# Mutating a nanobody against a Hymenobacter thioredoxin domain-containing protein

The target is a thioredoxin domain-containing protein from Hymenobacter.

Target sequence: MKIIDTNDEGLRTLIHDYPRVLAKFTSSNCPICELLAPPFERFALDTTYQTTAFLRLDASENPVARKMMDTKVAPFFVSYCRGQLVECDTLRTEEEVLQMLRQLQGCTDTAAVPV

Starting nanobody, numbered sequentially along its chain: QVQLQESGGGLVQPGGSLRLSCAASGLISGSNSMSWYRQAPGKERELVATTFFLSGSTQYADSVKGRFTISRDNAKNTVSLQMNSLKPEDTAVYYCNLENFYDLEFVDYWGQGTQVTVSS

Co-folded model of the target and the binder:
């Protein structure tokens, strides 16, 4: 699936439209955002993740996205299972993104991840 | 709607321990995480620890890693913060917070706070 460039309003809608969502919040002057752009696109096109929507938002233009980051910096990743937040954090490597994706794949279409 | 009540604050000597609790009552459906924040006099409020409901993941401020532990009791709708090896710089009012960001309405719930004082 192609990466969806979106905003706060689109994020609100899209987290309910797909069974699983992984959103990447970026900022200007972010070398790690650029480093992770190719692997993020590769994961979006990988058939392993075909039911997961991959979103990208510019945090500097999106107040809700900026607030979700709190004091953390871009690139900030947020995962949703059927509209419910699974986890979020600043990630710096492809392997860290993959680990968040694996956690998200544990979300079934009919059940929330147990706490 | 949702009411949050902190407890467990007090005066303690450096090196001591305290356990804070935050009990949530009311309708908490759709909530995603609970966090502890603290605010010392003259300083901005800072995030201390977070637990995410679905993954069970926890996150900590660098200043408290290895000393503080956040945990959740789902059966009692409580989140606790175990604070060990306390230092004078941990002196602050501690707040619990329940947030729901996924519908973008910024439904933030805050407790009234509990004072922690670490006297040297």
């Amino acid at each position: 699936m192609k990466i969806i460039d979106t905003n706060d309003e689109g994020l609100r809608t899209l987290i309910h439209d797909y069974p699983r969502v992984l959103a990447k919040f970026t900022s200007s002057n972010c070398p790690i955002c650029e480093l992770l752009a190719p692997p993020f696109e590769r994961f979006a096109l990988d058939t392993t993740y075909q039911t997961t929507a991959f979103l990208r938002l510019d945090a500097s233009e999106n107040p809700v996205a900026r607030k979700m980051m709190d004091t953390k910096v871009a690139p900030f990743f947020v995962s949703y299972c059927r509209g419910q937040l699974v986890e979020c954090d600043t990630l710096r490597t492809e392997e860290e993104v993959l680990q968040m994706l694996r956690q998200l794949q544990g979300c079934t279409d009919t059940a929330a991840v147990p706490v | 709607q949702v009411q949050l009540q902190e407890s467990g604050g007090g005066l303690v000597q450096p090196g001591g321990s305290l356990r804070l609790s935050c009990a949530a009552s009311g309708l908490i459906s759709g909530s995603n995480s609970m966090s502890w924040y603290r605010q010392a006099p003259g300083k901005e409020r800072e995030l201390v620890a977070t637990t995410f409901f679905l993954s069970g993941s926890t996150q900590y401020a660098d200043s408290v890693k290895g000393r503080f532990t956040i945990s959740r009791d789902n059966a009692k709708n409580t989140v606790s913060l175990q604070m060990n090896s306390l230092k004078p710089e941990d002196t602050a009012v501690y707040y619990c917070n329940l947030e729901n960001f996924y519908d973008l309405e910024f439904v933030d719930y805050w407790g009234q706070g509990t004072q922690v004082t670490v006297s040297s």

Every structure and binding effect here is computed, not measured.

## CDR3 and CDR1 at the target surface

Round 1. The binder's L104, in CDR3, rests against the target's helical residues R12 and V64. Is L104H expected to enhance or reduce affinity?

Result: It is expected to enhance it, and the variant becomes the parent sequence, the design to beat. Histidine keeps both contacts, reaches target L11 and hydrogen-bonds to D8 and Y80. A ring with polar nitrogens probably suits this partly polar site.

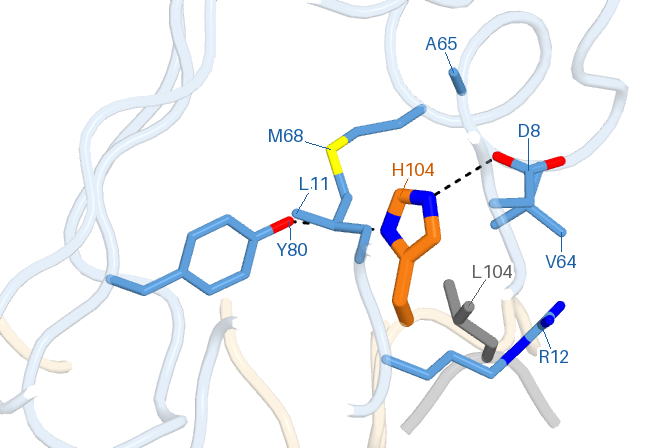
L104H near target D8, R12, V64 and Y80, with the old side chain gray, the new one orange and target residues blue. Each close-up shows one of several predicted models, with close polar atoms joined by dashes; the text follows the consensus of the predictions, so the two can differ.

Round 2. The binder's S33, in CDR1, has no consistent contact with the target. Would S33L tighten or loosen the predicted grip?

Result: Tighten it, so L33 joins the parent sequence. Leucine meets the target's L85, a plausible hydrophobic gain. The pose also shifts, giving binder S57 a hydrogen bond to target Q103 and binder Y102 one to target D8.

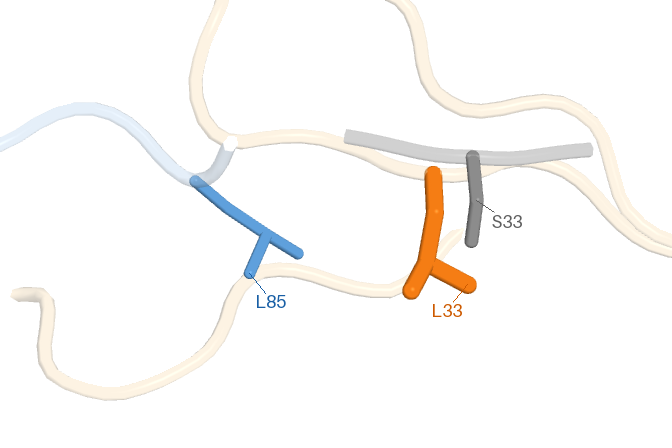
S33L beside target L85.

Round 3. The binder's E105, in CDR3, only grazes target R12. What would you anticipate from E105D?

Result: Essentially no change in predicted binding, and E105 stays. The shorter aspartate makes no lasting contact, but there seems to have been little to lose.

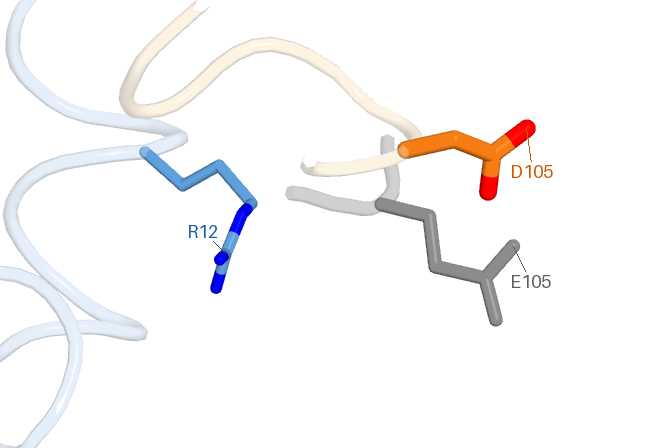
E105D beside target R12.

## CDR2 on the strand, CDR3 on the helices

Round 4. The binder's S55, in CDR2, lies against target V86 and hydrogen-bonds to its backbone. Is S55W better, worse or the same as the parent sequence?

Result: Far worse in the prediction. The pose shifts, tryptophan settles against target K72, F76 and C88, and binder L33, F52 and L54 lose strand contacts. The large ring probably cannot fit where serine bonds to the strand.

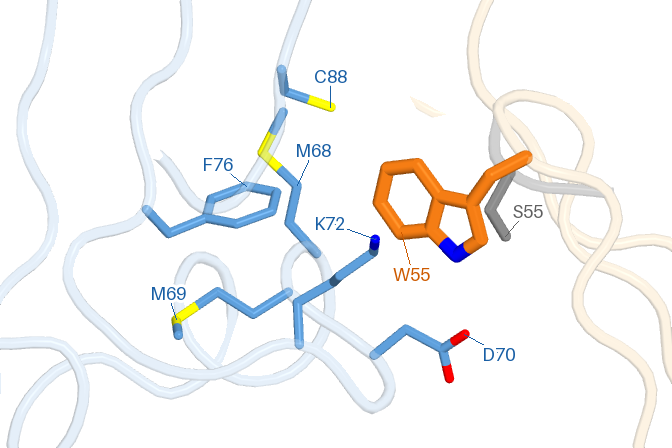
S55W near target K72, F76 and C88, with the old binder laid onto the new pose.

Round 5. The binder's F101, in CDR3, leans on the target's helical K67 and M68. Does F101L improve predicted binding?

Result: No, it declines sharply. The variant cannot be placed reliably on the target, so there are no new contacts to interpret. The broad aromatic face may be needed to seat the loop.

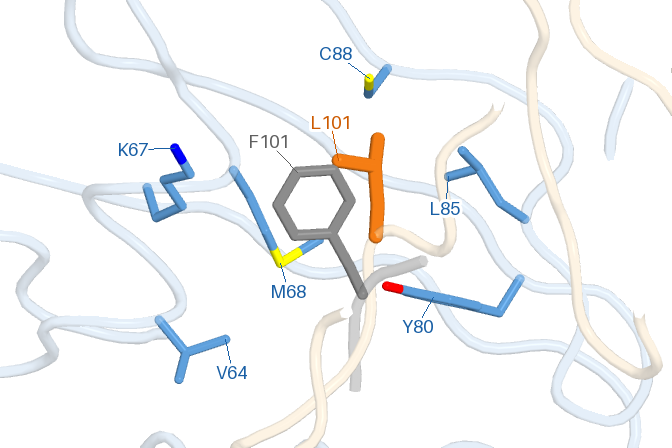
F101L near target K67, M68 and L85.

Round 6. The binder's Y102, in CDR3, nestles among target L11, F25, V64, M68 and Y80, hydrogen-bonding to D8 and the A65 backbone. Should Y102F enhance or reduce affinity?

Result: It is expected to reduce it. Phenylalanine keeps no stable contact, which suggests that the hydroxyl holds the ring in place in this pose.

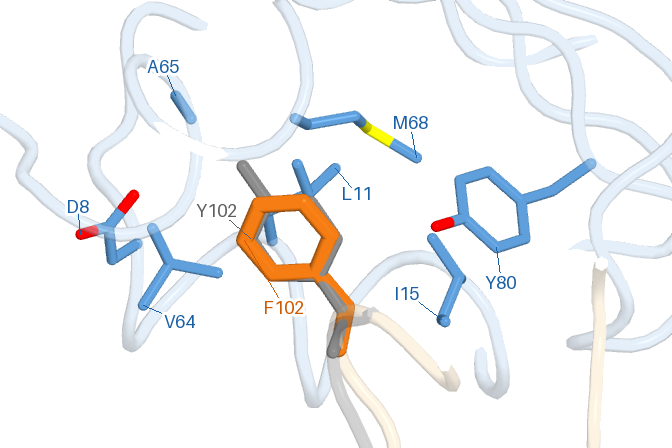
Y102F near target D8, L11, A65 and Y80.

Round 7. The binder's D103, in CDR3, hydrogen-bonds through its backbone to target R12. Would D103Y tighten or loosen the modelled grip?

Result: Loosen it. Tyrosine lies against target H16, the pose shifts and the R12 bond disappears. Added bulk or lost negative charge beside the arginine could be responsible.

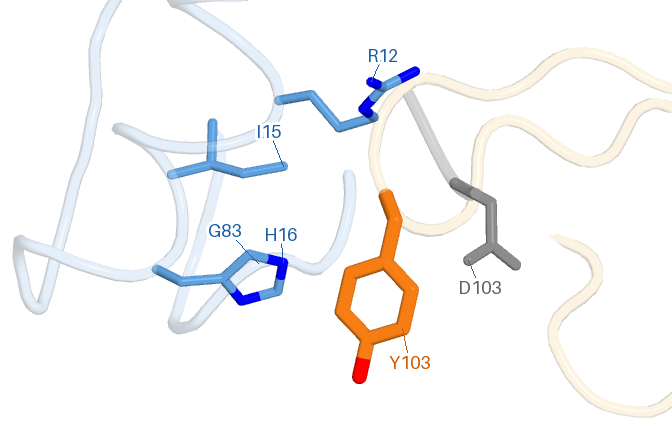
D103Y near target R12 and H16.

Round 8. The binder's F52, in CDR2, covers the target strand from L85 to C88. What would you anticipate from F52L?

Result: A large decline in predicted binding. Leucine touches only E87, and binder S57 loses its bond to target Q103. A shorter, branched side chain apparently cannot span the strand.

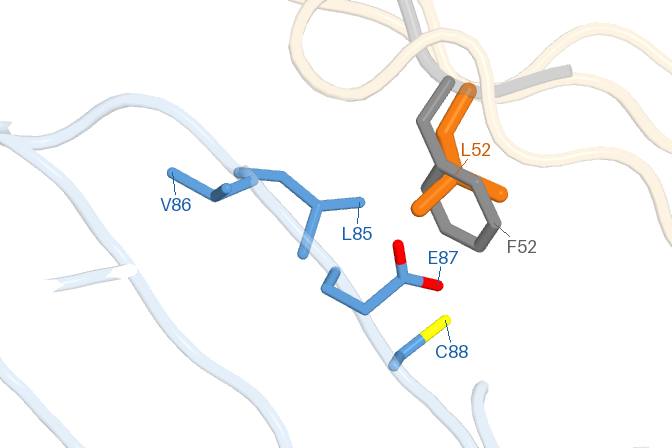
F52L over target L85, V86, E87 and C88.

## Around the target's K67, E87 and R12

Round 9. The binder's D108, in CDR3, forms a salt bridge with target K67. Is D108E better, worse or the same?

Result: About the same in the prediction, so D108 stays. Glutamate only brushes K67. As the pose shifts, binder Y102 leaves target D8, while binder H104 bonds to it and D103 bonds to target H16. These gains may offset the losses.

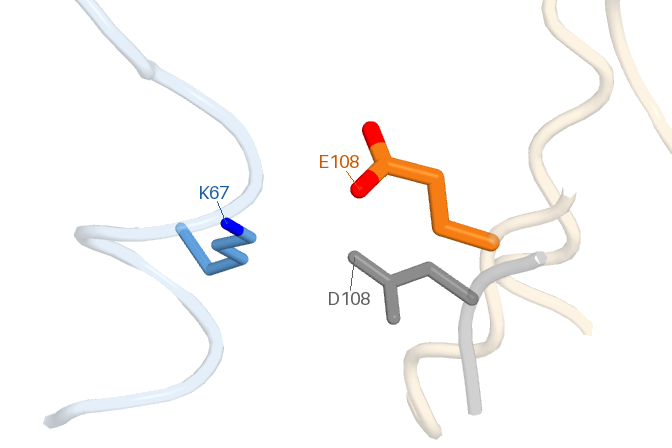
D108E beside target K67.

Round 10. The binder's L33, in CDR1, sits against target L85. Compared with the parent sequence, does L33Y improve predicted binding?

Result: No, it declines. The binder takes a different pose, with tyrosine hydrogen-bonded to target D70 and the K67 backbone. These new bonds apparently do not make up for leaving the earlier arrangement.

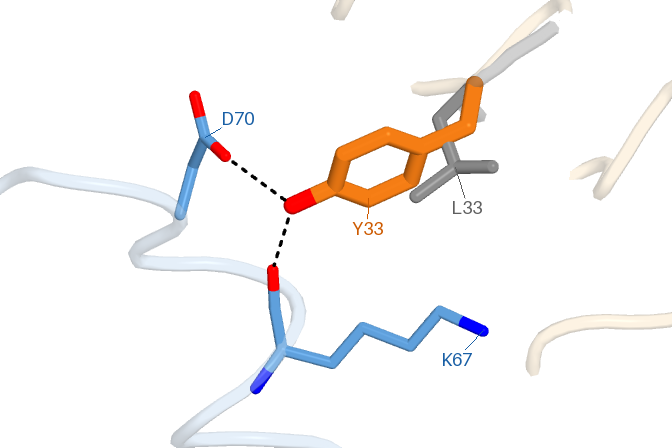
L33Y near target K67 and D70, with the old binder laid onto the new pose.

Round 11. The binder's S57, in CDR2, hydrogen-bonds to target E87 and Q103. Is S57Y expected to enhance or reduce affinity?

Result: It is expected to reduce it greatly. No trustworthy placement emerges. Tyrosine has a hydroxyl too, but probably holds it too far out and crowds the strand.

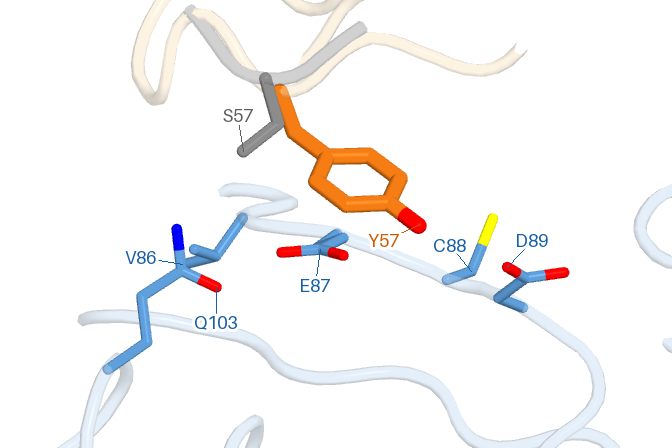
S57Y near target E87 and Q103, with the variant laid onto the earlier design's pose.

Round 12. In the current pose, the binder's H104 in CDR3 hydrogen-bonds through its backbone to target R12. Would the reversion H104L tighten or loosen the predicted grip?

Result: Loosen it. Leucine contacts target L11, R12, M68 and Y80, but the pose shifts and the backbone bond goes. Together with round 1, this suggests that hydrophobic contact alone serves this site less well than a polar ring.

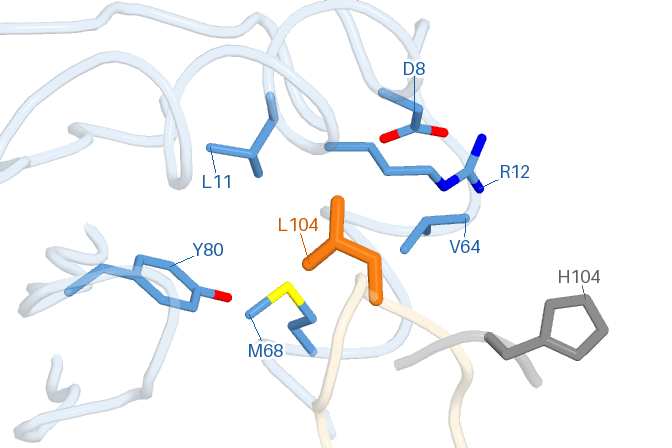
H104L near target L11, R12, M68 and Y80, with the old binder laid onto the new pose.

Round 13. The binder's D103 still has its backbone bond to target R12. What would you anticipate from D103T?

Result: A decline in predicted binding. Threonine scarcely reaches R12, and the pose shifts. Since a small and a large neutral residue both do worse here, charge is a likelier explanation than size alone.

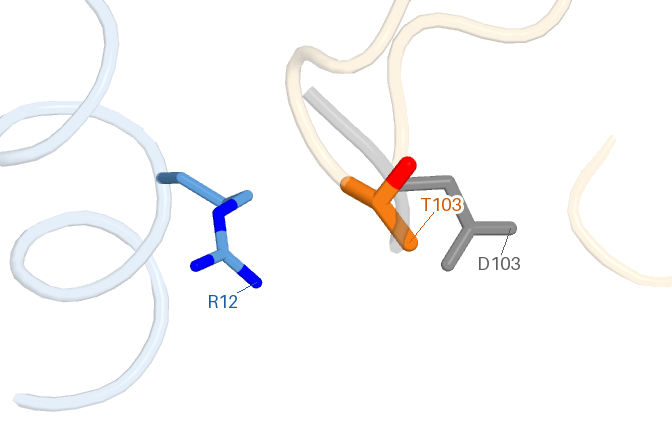
D103T beside target R12.

Round 14. The binder's F52 still spans target L85 to C88. Is F52M better, worse or the same?

Result: Worse in the prediction, though the drop is smaller than with leucine. Methionine keeps target L85, E87 and C88 but misses V86, and binder S57 again loses target Q103. A long, flexible chain seems to replace the flat ring only in part.

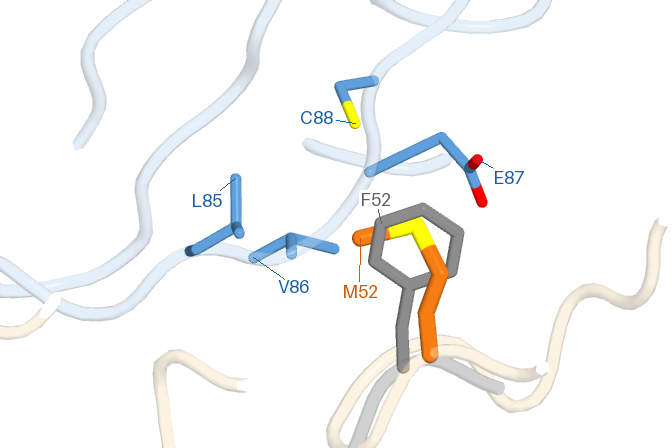
F52M over target L85, V86, E87 and C88.

## Charged and polar positions in CDR3 and CDR2

Round 15. The binder's E99, in CDR3, makes only glancing contact with target K67. Does E99K improve predicted binding?

Result: Yes, by a large margin, and K99 enters the parent sequence. The lysine has no persistent target contact, so direct contacts do not explain the gain. The pose shifts: binder S31 engages target Q84 and the L85 backbone, and framework Y37 bonds to target D70. Meanwhile, binder L33 leaves target L85 and binder Y102 loses its bond to D8. The charge reversal may act indirectly, by changing how CDR3 sits.

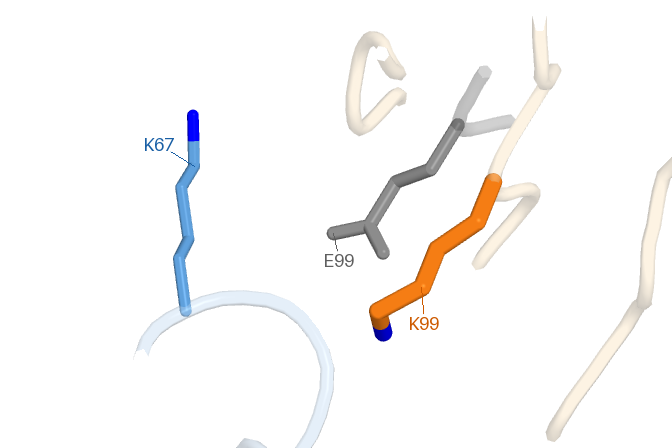
E99K near target K67.

Round 16. The binder's E105 now forms a salt bridge with target R12. In this setting, is E105D expected to enhance or reduce affinity?

Result: Neither is expected, and E105 stays. Aspartate keeps the salt bridge, so either acid appears able to reach the flexible arginine.

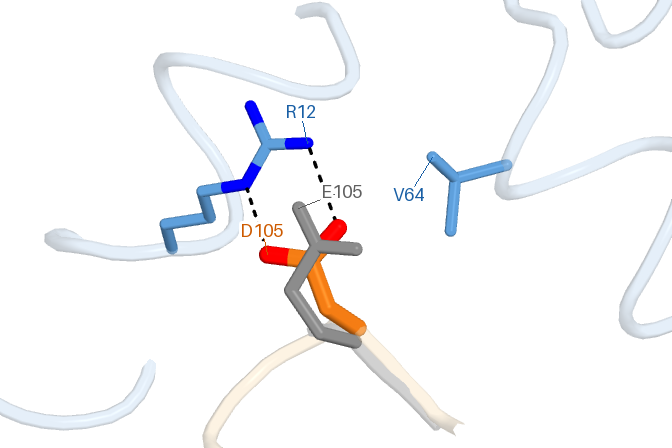
E105D near target R12 and V64.

Round 17. The binder's Q59, in CDR2, hydrogen-bonds to target K72 and the C88 backbone and touches D89. Would Q59I tighten or loosen the predicted grip?

Result: Loosen it. Isoleucine keeps only the D89 contact, and binder S57 loses its bond to target Q103. The likely cost is the amide's hydrogen bonding, which a hydrocarbon side chain cannot supply.

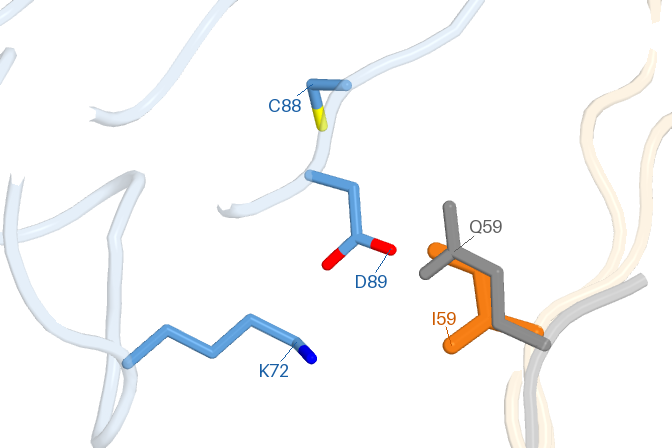
Q59I near target K72, C88 and D89.

## What this target wants

The best design carries L104H, S33L and E99K, and is predicted to bind far better than the starting nanobody.

Final sequence: QVQLQESGGGLVQPGGSLRLSCAASGLISGSNLMSWYRQAPGKERELVATTFFLSGSTQYADSVKGRFTISRDNAKNTVSLQMNSLKPEDTAVYYCNLKNFYDHEFVDYWGQGTQVTVSS

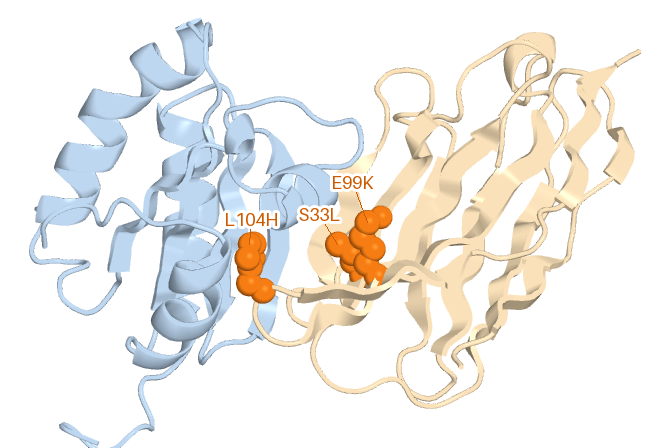
The final complex, with the target pale blue, the binder pale orange and side chains that differ from the start as orange spheres.

Along the target strand from Q84 to D89, the predictions favor an aromatic ring at binder position 52, small hydrogen-bonding serines at 55 and 57, and glutamine at 59. Binder S31 and L54 add contacts around the Q84 end.

On the target's helices, they favor binder F101 against M68 and the polar ring of H104 between D8, L11, R12 and V64. Near target R12 and H16, they favor aspartate at binder position 103, while 105 accepts either acid.

They also favor binder K99, L33 and Y102, although none appears among the final contacts. K99 may act through the pose, and L33 and Y102 were tested only before that shift.

The predictions argue against bulky rings at binder positions 33, 55 and 57, non-aromatic replacements for F52 or F101, and neutral replacements for D103. They also disfavor giving up the hydrogen-bonding groups of Q59, Y102 or H104.